# Substitutions in a minibinder against bacterial S23 ribosomal protein

The target was the bacterial S23 ribosomal protein.

Target sequence: MIDYRKYTVWQKSHQLVLEIYSLTAYFPESEKFNLVSQIKRAAVSIPTNIAEGCGRETQKELVRFLFISSGSAHELEYLLLLSKDLKYINQEKYEAASAKIIEIKKMLASLIRKINSTIH

Starting minibinder sequence: DELLQTMRDHLGVMTKEERREAKEAMREALRLAKESKSKAEWVARALRLADEYRARDYLAEAFLKHFIGEQTGDLEEIIRRLEEVLRLFPEFE

The two are predicted to dock like this:
Amino acid sequence: MIDYRKYTVWQKSHQLVLEIYSLTAYFPESEKFNLVSQIKRAAVSIPTNIAEGCGRETQKELVRFLFISSGSAHELEYLLLLSKDLKYINQEKYEAASAKIIEIKKMLASLIRKINSTIH
Amino acid sequence: DELLQTMRDHLGVMTKEERREAKEAMREALRLAKESKSKAEWVARALRLADEYRARDYLAEAFLKHFIGEQTGDLEEIIRRLEEVLRLFPEFE
């Protein structure tokens, strides 16, 4: 029973969600139920799975949800690259968001390794 | 190799059935890589494949998505990396 709000990785991923919602507001209306939907789902999944894992009773269950969160971070990173290649965001906006995702991925990997070392 | 260690860590927290699903996802991703004409085509197809596993197994979905997101090379390298990850599975049987 961990307060997920105390984890820096949760705090950063929560802020990233807000930025993603703002960033995708300018995408073409034709993408509303396609790319925008996929991007938002992947972004929201990052902090929600961290929070879900923190509510679980075992460290093993926590790690399982952190892996799910990490998978969503990887998906989001690709979808932002695709958005840049489709010219829905410029290079500057892509680099800024990508840097935040990369930081979150590294924090998740570090946290997973730390917890995994205590399980075995 | 950091990717392979991370994939081992995923496998270590899975059940036997989850590992079976993850293995099948990787085998299908490998078949898609051999059929695809570009990395971009493969990534799009592999992400759709991962989404199909969401209804069956969230950890298999996450496993494949993690693999996809770590790929920096071309399709030839992706095929080699898929085969390397598939060779991890016997370690858990």

Every effect reported here rests on a computed assessment of a predicted interface, so neither the structures nor the outcomes were measured.

## V43I

The V43I substitution left predicted affinity about level with that of the starting design, which served as the first reference. Val43, in the binder's third helix, rested against target Tyr78, and isoleucine did the same. The additional methyl group found no new partner, and valine was retained.

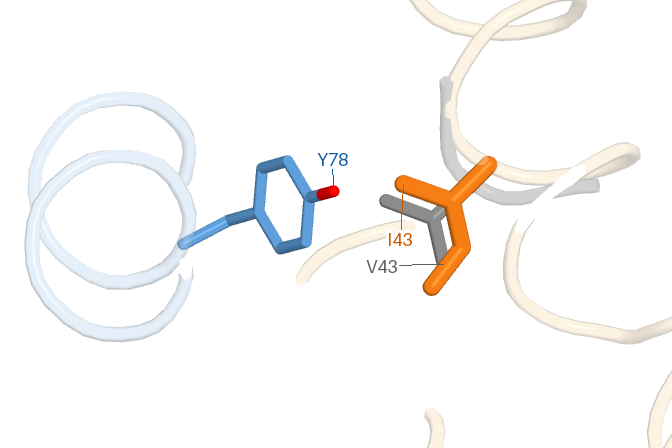
V43I beside target Tyr78, with the old side chain in gray, the new one in orange and the target in blue. Each close-up shows one of several predicted models, with close polar atoms joined by dashes; the description keeps to bonds found in a majority of the models.

## K65S

Predicted affinity fell with K65S. Lys65, in the binder's fourth helix, had lain against target Gly71 and Glu75 and formed a salt bridge with the latter, although it also sat near the positive Arg41. Serine only grazed target Gly71 and His74. Elsewhere, binder Ala62 lost contact with target Ile68, and binder Glu61 came close to the similarly charged Glu75. The loss of a long, positive partner for Glu75 probably contributed to the fall, and lysine was kept.

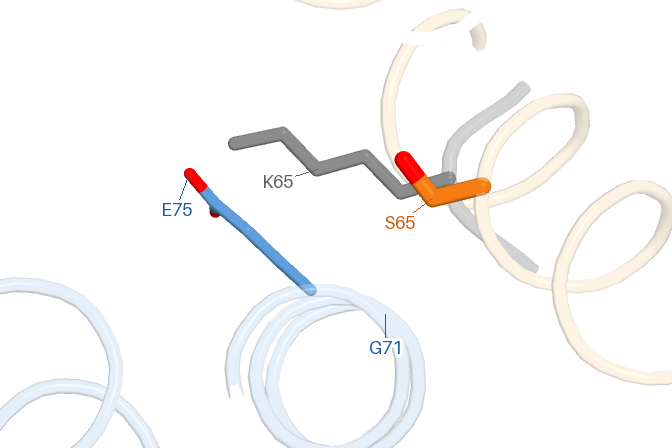
K65S with target Gly71 and Glu75.

## V13Y

The V13Y design showed no appreciable change in predicted affinity. Val13, in the binder's first helix, nestled among target Lys60, Val63, Arg64 and Phe67 and made a backbone hydrogen bond to Arg64. Tyrosine kept the first three neighbours but lost Phe67 and the hydrogen bond. Binder Leu59, Ala62 and Phe63 now met Phe67, with Leu59 leaving target Ile68. This rearrangement may have offset the losses, but the substitution was not adopted.

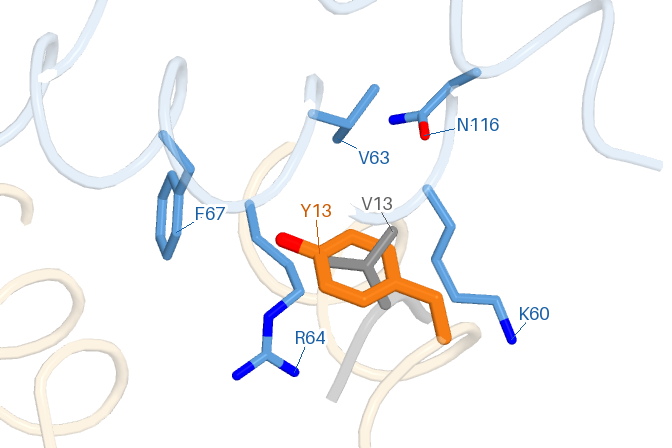
V13Y with target Lys60, Val63, Arg64 and Phe67.

## G12N

With G12N, predicted affinity held steady. Gly12, in the binder's first helix, had no consistent contact with the target, and asparagine merely brushed target Lys60 and His120. A polar side chain at this margin appeared to add little, and the reference stood.

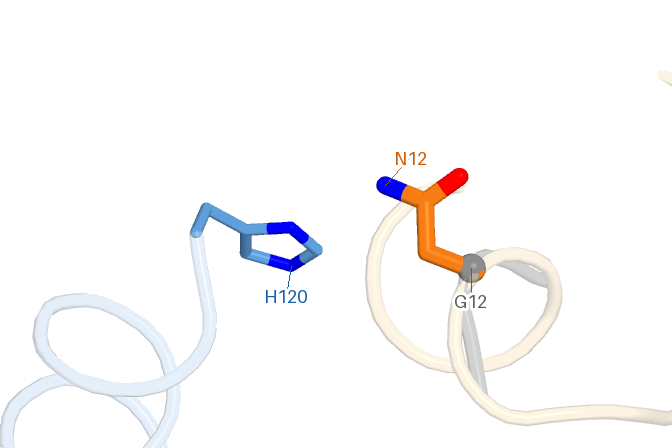
G12N with target His120.

## Y58F

Y58F made little difference to predicted affinity. In the binder's fourth helix, both Tyr58 and the phenylalanine replacing it leaned against target Ile68. The two differ only by a hydroxyl group, which therefore seemed dispensable for this nonpolar contact. Tyrosine remained in the reference.

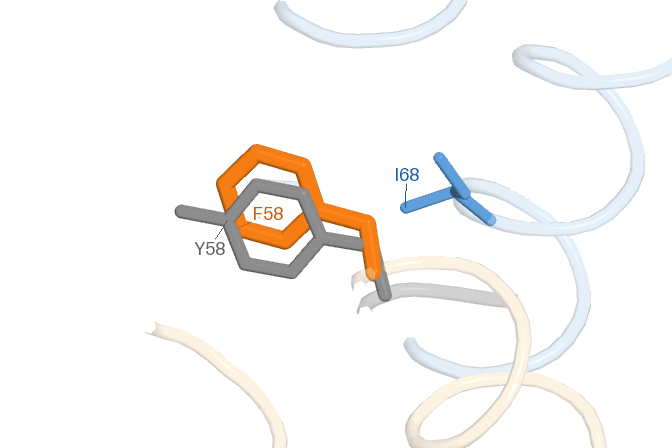
Y58F with target Ile68.

## D9G

A fall in predicted affinity followed D9G. Asp9, in the binder's first helix, had made only glancing contact with target Phe67, Arg113 and Asn116, and glycine stayed marginally in touch with Phe67 and Asn116. Such faint contacts explained little. Glycine's flexibility may instead have destabilized the helix that presented binder His10 and Val13 to the target. The substitution was discarded.

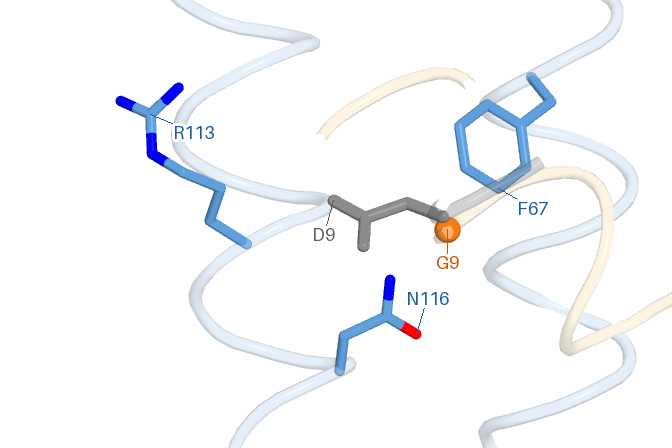
D9G with target Phe67, Arg113 and Asn116.

## D9T

At the same position, D9T left predicted affinity essentially unchanged. Threonine settled more firmly against target Phe67 and Asn116 than aspartate had, without evident benefit. Since a neutral residue was tolerated, the fall with glycine was unlikely to reflect the loss of charge alone. The reference kept Asp9.

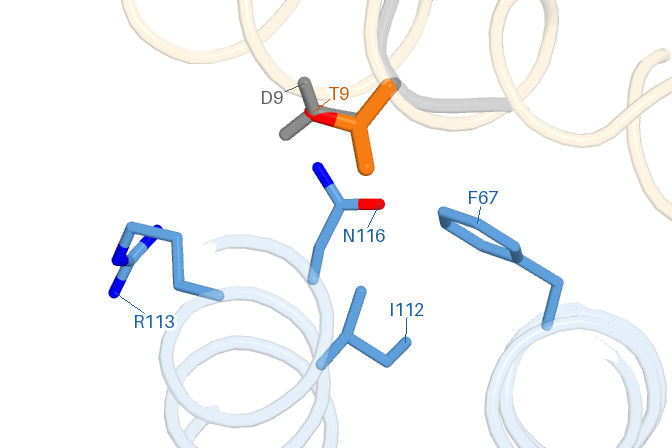
D9T with target Phe67, Ile112, Arg113 and Asn116.

## D51P

D51P caused predicted affinity to fall. Asp51, in the binder's third helix, had formed a salt bridge with target Arg41 while lying near the negative target Glu75, whereas proline made no lasting contact. Proline also lacks the backbone amide hydrogen needed for regular helical bonding. Either the missing salt bridge or a distorted helix could have been responsible, and the design was set aside.

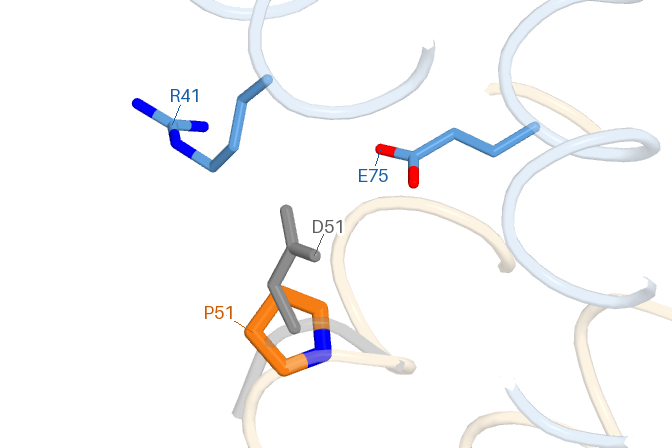
D51P with target Arg41 and Glu75.

## E2D

Predicted affinity stayed much the same after E2D. Neither Glu2, near the beginning of the binder's first helix, nor the shorter aspartate engaged the target consistently in this comparison. The exchange also preserved the negative charge, so it presumably disturbed little. It was not carried forward.

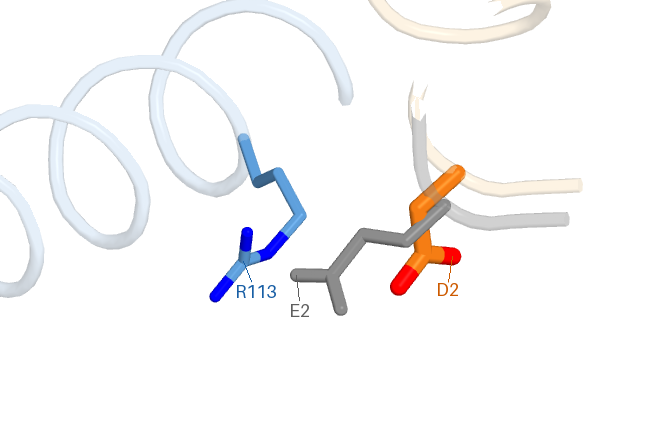
E2D with target Arg113.

## A62K

With A62K, predicted affinity fell sharply. Ala62, in the binder's fourth helix, had placed its methyl group against target Ile68. Lysine kept that contact and reached further along the target, meeting Gly71, hydrogen bonding to Ser72 and forming a salt bridge with Glu75. Binder Lys65, however, lost its contact with Gly71.

The new interactions looked favorable in themselves and did not account for the result. One plausible reading was that a long, charged side chain crowded a space where the helices approached closely, and that its polar bonds did not repay the cost of shedding water. Alanine was retained.

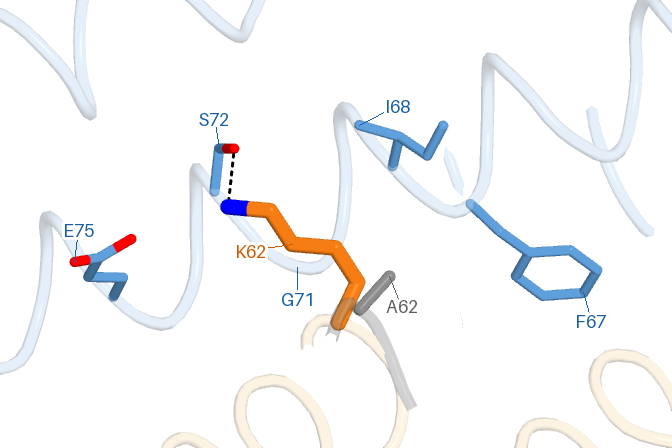
A62K with target Phe67, Ile68, Gly71, Ser72 and Glu75.

## L47F

Predicted affinity rose with L47F. Leu47, in the binder's third helix, had reached only target Tyr78, whereas phenylalanine spanned His74, Glu75 and Tyr78. The broad, flat ring probably covered this partly aromatic surface more completely than leucine could. Elsewhere, binder Asp9 gained contact with target Asn116, and binder Glu61 approached the like charge of target Glu75. The L47F design became the reference.

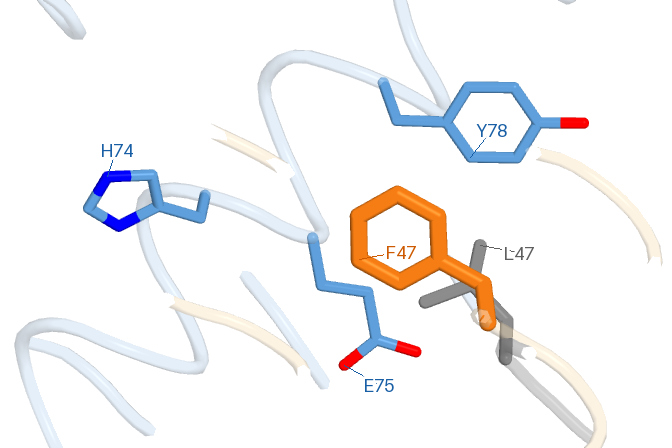
L47F with target His74, Glu75 and Tyr78.

## V43R

Added to the L47F reference, V43R produced no clear shift in predicted affinity. Arginine lay against target Tyr78 as valine had, while binder Asp9 no longer sat snugly against target Asn116. Together with V43I, this suggested that the contact with Tyr78 accepted side chains of quite different length and charge. Val43 stayed in the binder.

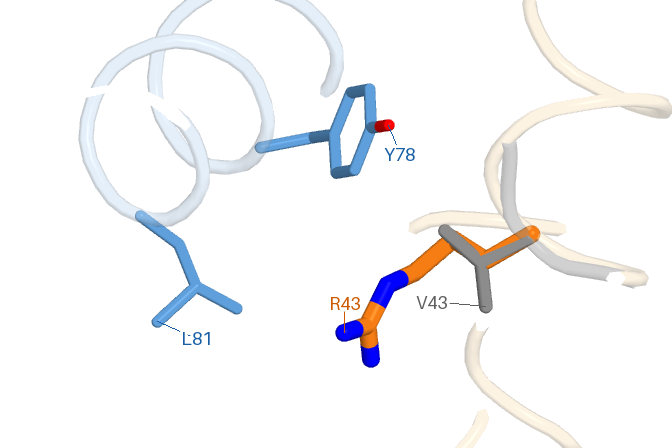
V43R with target Tyr78 and Leu81.

## V13I

In the V13I design, predicted affinity fell. Isoleucine preserved valine's contacts with target Lys60, Val63, Arg64 and Phe67, including the backbone hydrogen bond to Arg64, but binder Asp9 lost a hydrogen bond to target Asn116. Bulk alone was a poor explanation, because the larger tyrosine had been tolerated earlier. Isoleucine's particular shape may have nudged the first helix, although the contacts left the cause uncertain. The reference kept valine.

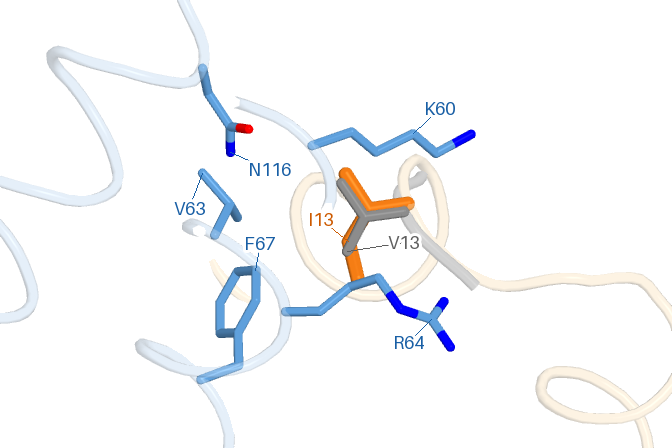
V13I with target Lys60, Val63, Arg64, Phe67 and Asn116.

## H66I

H66I brought a rise in predicted affinity. His66, in the binder's fourth helix, had hydrogen bonded to target Ser70 and rested against His74. Isoleucine gave up the hydrogen bond but fitted against target Ser70, Gly71 and His74 together. Glycine leaves a shallow hollow on a helix surface, and filling it with a branched, nonpolar side chain may have been worth more than the polar bond. L47F+H66I became the reference.

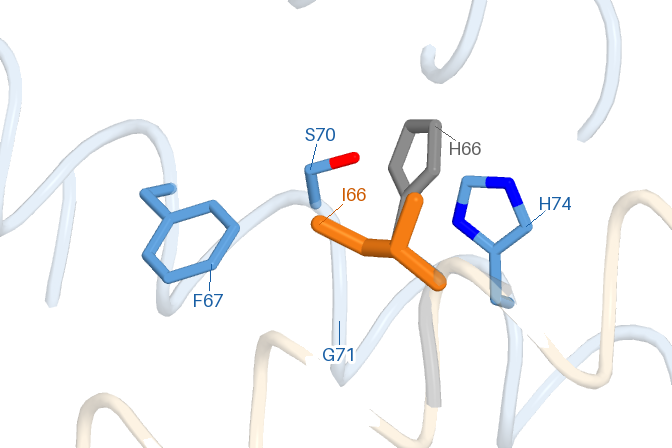
H66I with target Phe67, Ser70, Gly71 and His74.

## Y58R

When Y58R was introduced, predicted affinity rose. Arginine lay against target Ile68, as tyrosine and phenylalanine had, so this contact did not require an aromatic ring. The differences appeared in the binder's third helix: Asp51 regained the salt bridge with target Arg41 seen in the starting design, and binder Arg54 came to rest against that same residue. The benefit may therefore have been indirect, arising from better seating of the neighbouring helix. L47F+H66I+Y58R was carried forward as the reference.

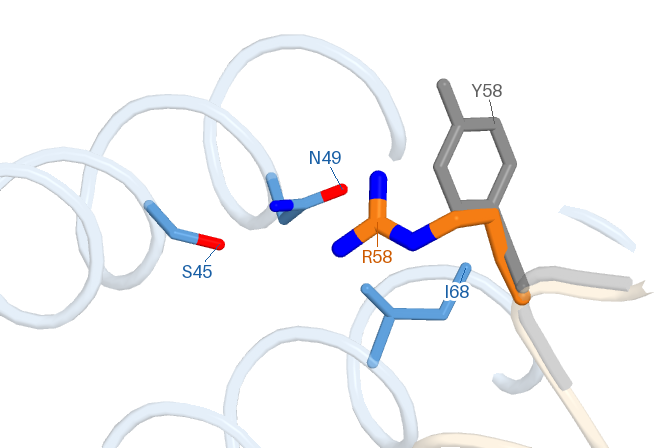
Y58R with target Ser45, Asn49 and Ile68.

## A44T

A44T left predicted affinity about where it was. Ala44, in the binder's third helix, had scarcely reached target Tyr78, whereas threonine formed a hydrogen bond with it. Such a bond may simply have replaced bonds to water, giving little net gain. The substitution was not kept.

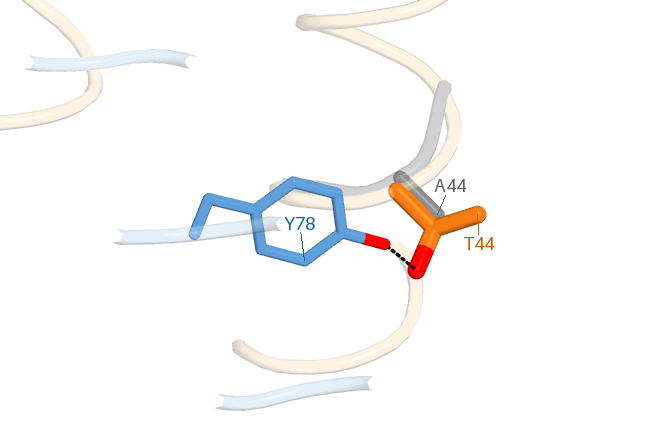
A44T with target Tyr78.

## L47F+H66I+Y58R

The best design overall was L47F+H66I+Y58R. Its predicted affinity had risen far above that of the starting design, and its interface was modelled with confidence.

Final minibinder sequence: DELLQTMRDHLGVMTKEERREAKEAMREALRLAKESKSKAEWVARAFRLADEYRARDRLAEAFLKIFIGEQTGDLEEIIRRLEEVLRLFPEFE

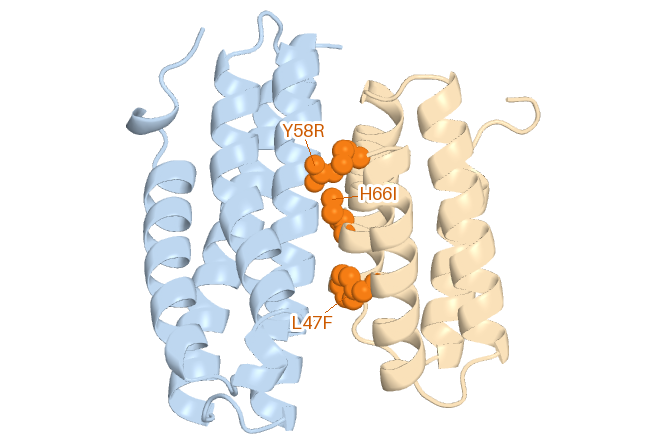
The whole final complex, with the target in pale blue, the binder in pale orange and the side chains of L47F+H66I+Y58R as orange spheres.

The predictions favored close, largely nonpolar coverage of the target's helical surface from Lys60 to Tyr78. This meant an aromatic ring at binder position 47, across target His74, Glu75 and Tyr78, and a branched hydrophobic side chain at position 66, over target Ser70, Gly71 and His74. A small residue at binder position 62 suited target Ile68, and valine at position 13 suited the patch around target Arg64 and Phe67. Binder His10, Glu18, Leu59 and Glu70 also contacted the target but were never varied.

Among charged residues, the predictions favored binder Lys65 opposite target Glu75, binder Asp51 opposite target Arg41, and arginine over tyrosine at binder position 58. Binder positions 2, 12, 43 and 44 tolerated the alternatives tried without gaining from them. The choices to avoid were glycine at 9 and proline at 51, both within helices, isoleucine at 13, serine at 65 and, above all, lysine at 62. Added hydrogen bonds or salt bridges did not by themselves raise predicted affinity, which appeared to depend more on how well each side chain fitted the space available.